A phenylalanine on a β-strand, close to the hydrophobic side of a helix, marks the site considered here on a LysR family transcriptional regulator from Alphaproteobacteria. The binder is a 69-residue minibinder. All structures and effects described here are unverified predictions from a structural model rather than measurements.

Target sequence: MTDTPQPSLKPILRIHFSGQDRLGRGKMELLEHIRETGSISAAGRAMDMSYRRAWLLISELNHMFREPAVESQRGGQKGGGAALTPFGEELLRRFRGMETTLRAAIADDLDWLEANRSTDDASAEKP

Starting binder sequence: QEASMEEKSAALEANLPDLRRNIREGAAKAGDNLQITVKIPVKDGNYIEITVKPADEVTPADADDADDQ

Structure prediction before any mutation:
């Protein structure tokens, strides 16, 4: 059922704001891990990312908009109790919605590219 | 500045035909090291960037949105 080869082409969505602020998969995955674990430190570990790096990404995110996406929680796990705010939940929902729209819109083009890739048995010509 | 997510989502949807064309044209140029980047402008210097690349070439840096400034 799912033992077929995975798609070889992957779309990556990133939103650039004026200045140098960016919103992409990294911040969104951190939000998901924070929601699941209640901890910035645990979320960083889930992404093979230092606590300092994870904290920096969340700090940037919390300053990009009029409302913070992540807030501190009392009694969280060691290394930073944290939870998504209602704004953070909505931001995540909207970004994932854009990713879904993107993937659906180009799925046929990606399938066509995959179907027309050269194969090892056909691509080599010997002198 | 601006930037409701609704406005950005609408910009993506409005530009899907151009996105599909850019992917086809970019694939024709890319050769063995396929990477296609499309930028969809939004207002006030904001834009949406879409990069299509082989899944085995996606790196942790592709997920890292931090500004190193």
């Amino acid at each position: 059922m799912t033992d077929t080869p995975q798609p070889s082409l992957k779309p990556i969505l990133r939103i650039h704001f004026s200045g140098q602020d960016r919103l992409g998969r990294g911040k969104m995955e951190l939000l998901e891990h924070i929601r699941e674990t209640g901890s910035i430190s645990a979320a960083g570990r889930a992404m093979d990312m230092s606590y300092r790096r994870a904290w920096l990404l969340i700090s940037e995110l919390n300053h990009m908009f009029r409302e913070p996406a992540v807030e501190s929680q009392r009694g969280g796990q060691k290394g930073g109790g944290a939870a998504l705010t209602p704004f953070g939940e909505e931001l995540l929902r909207r970004f994932r919605g854009m990713e879904t729209t993107l993937r659906a819109a180009i799925a046929d083009d990606l399938d066509w590219l995959e179907a027309n890739r050269s194969t090892d048995d056909a691509s080599a010509e010997k002198p | 500045q601006e930037a409701s997510m609704e406005e950005k989502s609408a910009a993506l949807e409005a530009n899907l035909p151009d996105l599909r064309r850019n992917i086809r044209e970019g694939a024709a140029k890319a050769g063995d090291n396929l990477q296609i980047t499309v930028k969809i402008p939004v207002k006030d210097g904001n834009y949406i960037e879409i990069t299509v690349k082989p899944a085995d070439e996606v790196t942790p840096a592709d997920a890292d949105d931090a500004d190193d400034q």

The binder's first helix lies against target residues that include F17, M98 and D109. Its second strand pairs with the target strand running from K10 to H16, and its acidic tail reaches target R14, R22, K27 and R53. Each step alters the best design so far, called the template.

In step 1, the variant with I48E, K53F and P54Q shows far poorer predicted binding. All three positions lie in the binder's second strand, where I48 grazes target L13, R14 and M98, K53 pairs with the backbone of target K10 and rests on I12, and P54 meets target L9. The variant cannot be placed reliably on the target. A carboxylate near hydrophobic residues may be costly, but the changes cannot be judged separately.

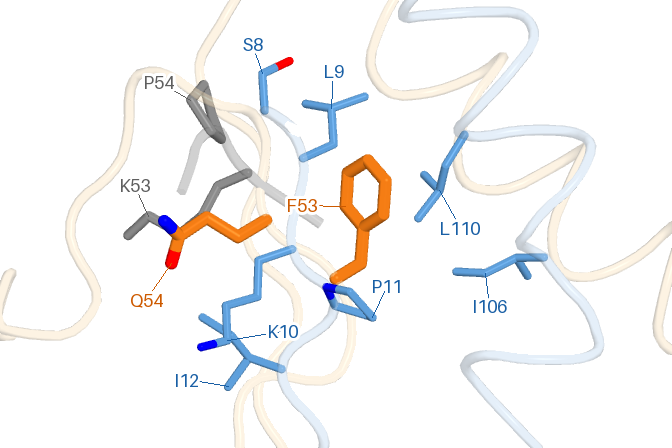
K53F and P54Q are laid onto the template's pose near target L9, K10 and I12, with old side chains gray, new ones orange and target residues blue. Throughout, dashed lines are the polar contacts of just the one model drawn; a bond that most other predictions lack is treated as absent in the text.

In step 2, the sequence containing Q69Y is predicted to bind with essentially unchanged tightness. Neither side chain makes a lasting contact from the binder's C-terminus, so the ring appears to find no partner. Binder D65 loses its salt bridge to target R14 and its backbone hydrogen bond to R22, without evident cost.

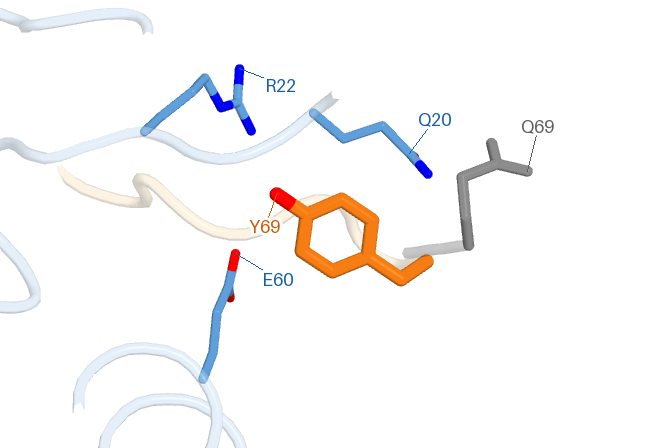
Q69Y is shown with target Q20, R22 and E60.

For the A66E variant of step 3, we would expect binding on par with the template's. In the binder's tail, alanine contacts target L57 and hydrogen-bonds through its backbone to R22. Glutamate only brushes target R22 and R53, forming no salt bridge, and binder D65 loses contacts with target K27.

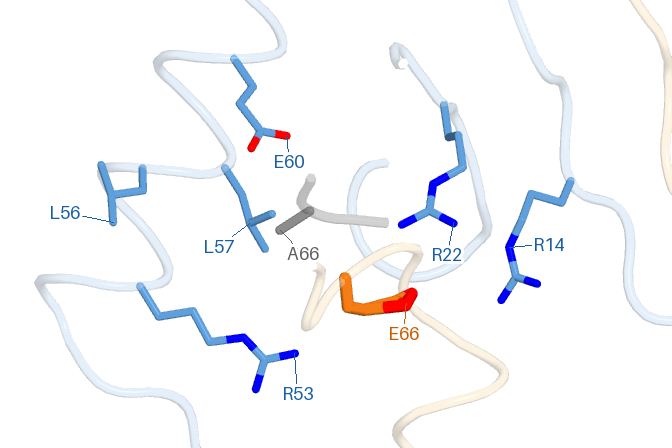
A66E is shown among target R22, R53 and L57.

As a result of I50W in step 4, much of the predicted affinity is lost. Isoleucine extends from the binder's second strand onto target L102, whereas tryptophan leaves no dependable bound arrangement. The bulky indole probably cannot fit while the strands stay paired.

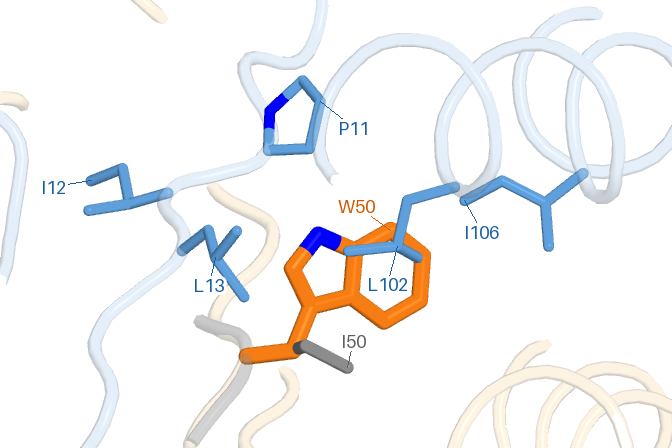
I50W is shown with target L13, L102 and I106.

Next to the template, the A27G variant of step 5 is modelled to bind better, and it is carried forward. Alanine in the binder's first helix rests against target L113, which glycine hardly reaches. Binder R24 gains packing against target D109, and binder P54 against target P7, while the salt bridge from binder D65 to target R14 disappears. Glycine usually destabilizes a helix, but removing the methyl group may let this one settle more favorably.

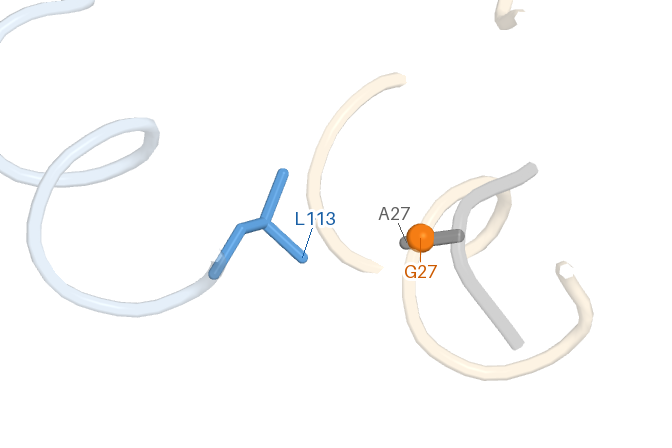
A27G is shown beside target L113.

Step 6 introduces K8M, which raises predicted affinity and joins the template. Lysine in the binder's first helix lies against target I15 and F17. Methionine keeps those contacts and also reaches target M98, while binder N46 gains a hydrogen bond to the backbone of target S18. A flexible, uncharged side chain plausibly suits this hydrophobic patch because it brings no charge to bury.

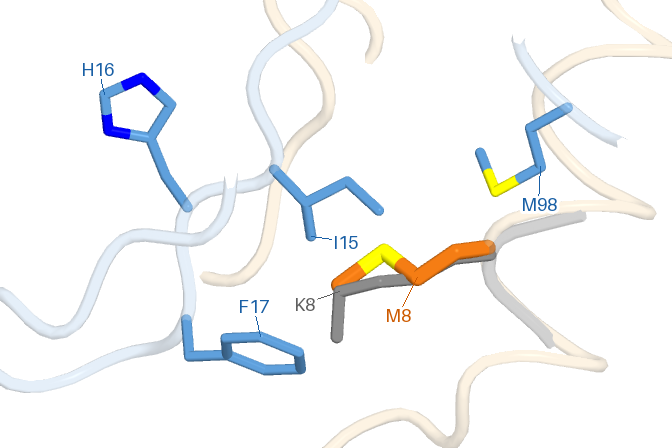
K8M is shown with target I15, F17 and M98.

In step 7, the variant with E2R, I50V and D67G shows better predicted binding and becomes the template. Near the binder's N-terminus, glutamate has no stable partner, but arginine lies against target F17 and D21, forms a salt bridge with D21 and hydrogen-bonds to the backbones of S18 and M64. Binder V50 retains the contact with target L102, position 67 remains peripheral, and binder L19 loses contact with target I106. Arginine seems the likeliest contributor, although no variant isolates it.

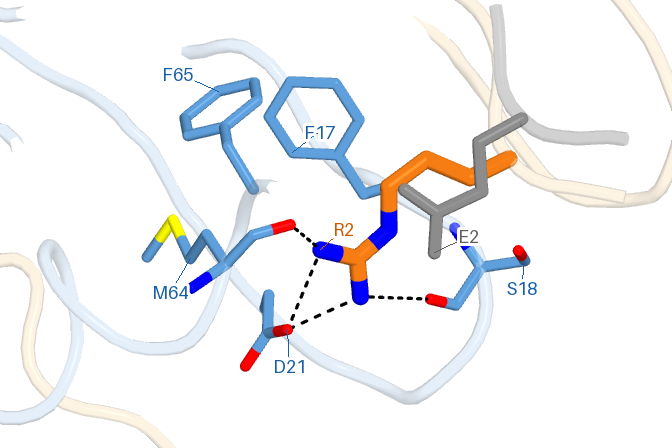
E2R is shown with target F17, S18, D21 and M64.

In step 8, the sequence containing N46Q is predicted to bind about as tightly as the template. The longer amide, in the binder's second strand, still lies against target F17 and S18 but gives up the hydrogen bond to the S18 backbone. Binder E49 also loses its hydrogen bond to target H16, suggesting that neither bond is essential.

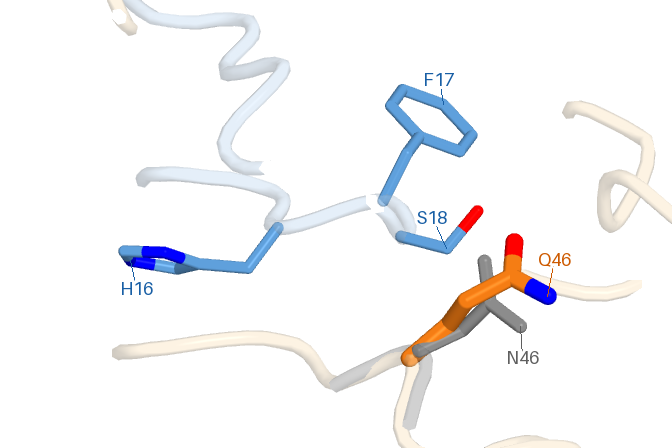
N46Q is shown beside target H16, F17 and S18.

For the A66D variant of step 9, expected binding is level with the template's. The tail residue exchanges a backbone hydrogen bond to target R22 for packing and a salt bridge with target K27. Neighboring binder D65 loses contacts with that same lysine, so gain and loss may cancel.

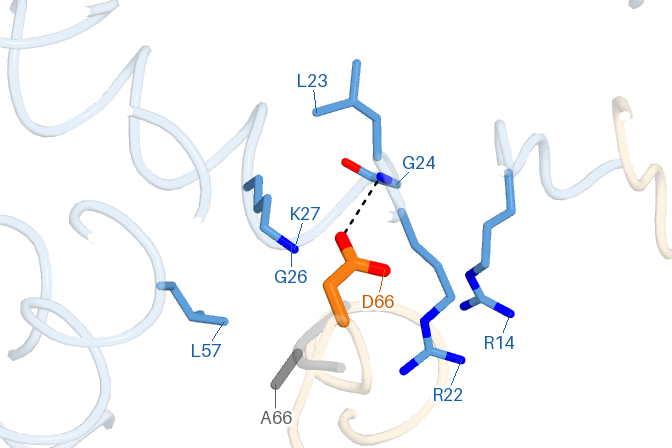
A66D is shown with target R22 and K27.

With M5R, L16S and V58A in step 10, computed affinity falls sharply. Binder M5, in the first helix, nestles among target I15, L23, L91, R94 and F95, whereas arginine retains only R94 and brings like charges together. Serine at binder position 16 scarcely reaches target A105, and alanine at loop position 58 loses target I12. Binder R2 also loses packing against target F17 and D21. Charge in a largely hydrophobic pocket is a plausible cause, though the two shortened side chains may share responsibility.

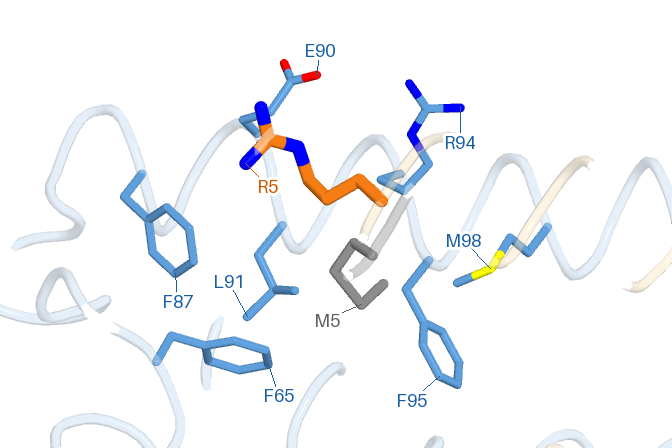
M5R is shown among target L91, R94 and F95.

Compared with the template, the A66S variant of step 11 is predicted to bind equally well. Serine hydrogen-bonds to target E60 in place of alanine's backbone bond to target R22, apparently an even trade of polar contacts.

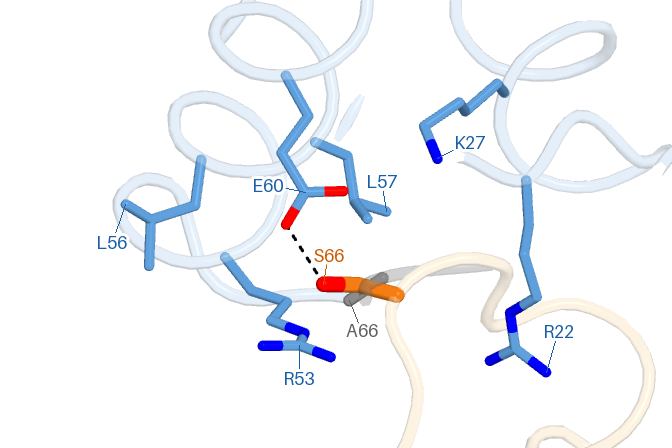
A66S is shown with target R22, L57 and E60.

Step 12 combines D56S, A66D and G67D, which leave predicted affinity about the same. The new tail aspartates form salt bridges, D66 with target R53 and D67 with target R14 and R22. However, binder loop position 56 loses target P7, and binder D62 loses target I12 and R14. Extra negative charge seems to redistribute the tail's contacts without a net benefit.

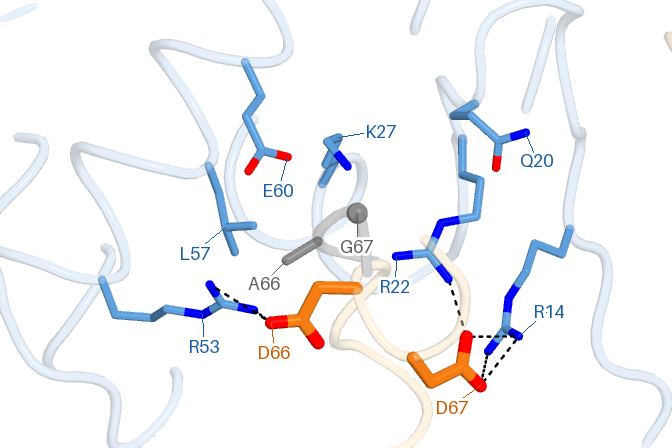
A66D and G67D are shown with target R14, R22 and R53.

In step 13, the variant with R2E, M8K and A63D shows poorer predicted binding. Glutamate at binder position 2 replaces the arginine's network with just a hydrogen bond to target S18, and lysine at position 8 loses target M98. In the tail, where alanine pairs with the backbone of target G26, aspartate forms a salt bridge with target R25 but approaches the like charge of E29. The result agrees with step 6, although each change's share is unknown.

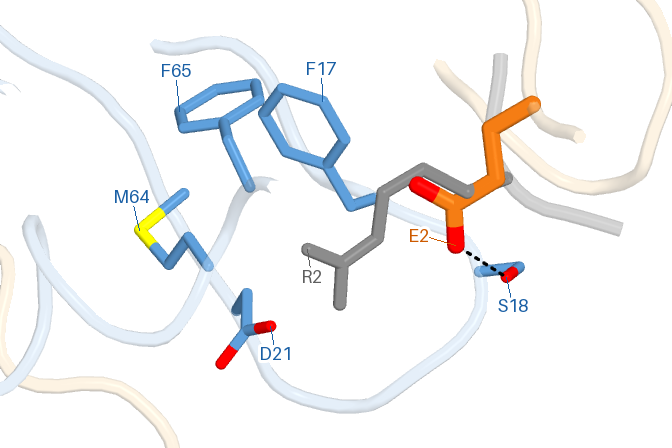
R2E is shown with target F17, S18 and D21.

In step 14, the sequence containing D32T binds with much the same modelled tightness. This binder loop residue merely skims target S118 as aspartate and target R117 as threonine, and probably lies too far toward the rim to matter.

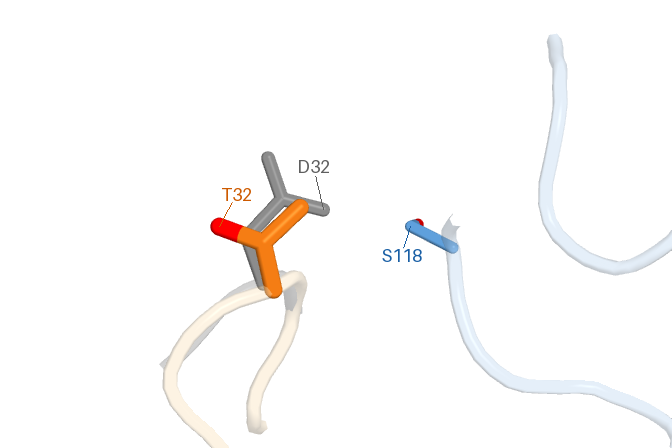
D32T is shown near target S118.

For the A63Q variant of step 15, we would expect binding comparable to the template's. Glutamine preserves the tail's backbone hydrogen bond with target G26 and adds packing against R25. That extra contact may be too exposed to contribute much.

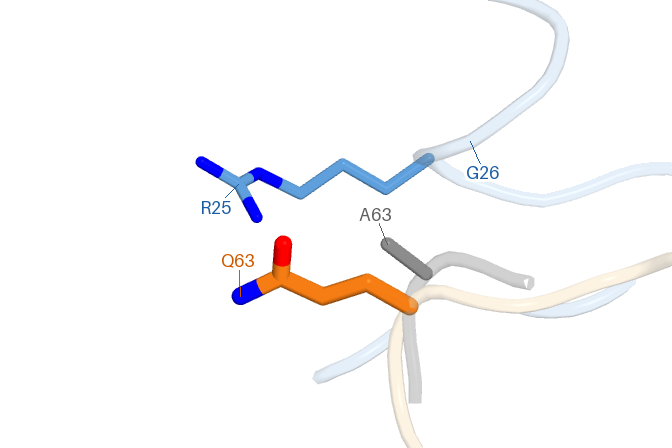
A63Q is shown beside target R25 and G26.

As a result of L16A, R20H and D44E in step 16, predicted affinity declines. In the binder's first helix, alanine keeps little of leucine's contact with target A105. Histidine still touches and hydrogen-bonds to target D109, but lacks arginine's salt bridge there and its bond to the A105 backbone. Binder loop position 44 only grazes target S18 in either form, so the helix changes are the likelier causes, though neither is tested alone.

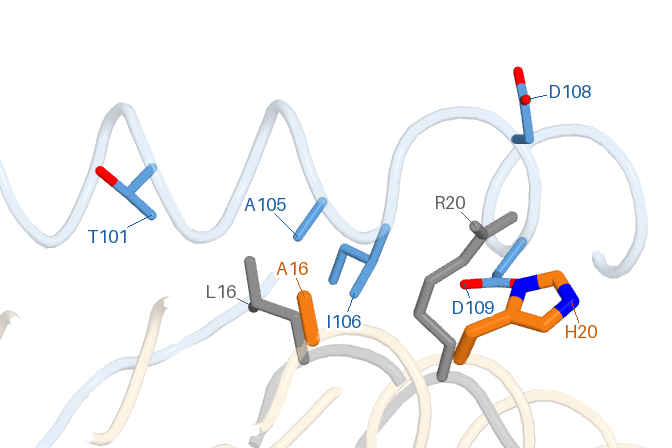
R20H and L16A are shown with target A105 and D109.

The best design overall is the template from step 7, which carries E2R, K8M, A27G, I50V and D67G and is predicted to bind far better than the start.

Final binder sequence: QRASMEEMSAALEANLPDLRRNIREGGAKAGDNLQITVKIPVKDGNYIEVTVKPADEVTPADADDAGDQ

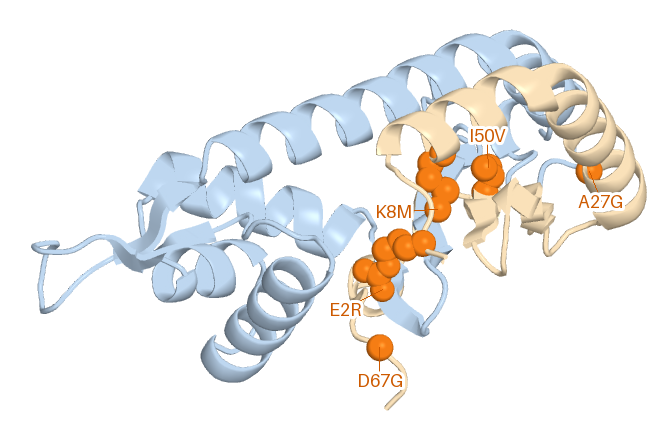
The final complex is shown with the target pale blue, the binder pale orange and side chains that differ from the start as orange spheres.

Against this target, the predictions favor a binder that pairs a strand with target K10 to H16 and covers the adjoining hydrophobic surface with a helix. On that helix, they favor methionine at positions 5 and 8, leucine at 16, glycine at 27, and arginine at 20 and 24 facing target D109. Arginine at binder position 2 suits target F17 and D21, while position 50 calls for a compact aliphatic residue, valine or isoleucine, against target L102. Single changes support the preferences at positions 8 and 27 and the size limit at 50; the rest are inferred from combined changes or contacts.

The predictions disfavor tryptophan at binder position 50 and lysine at 8. Less directly, they argue against charge at 5 or 48, shortening residue 16, and disturbing the strand's end at 53 and 54. The acidic tail tolerates varied side chains, but additional salt bridges there bring no predicted gain.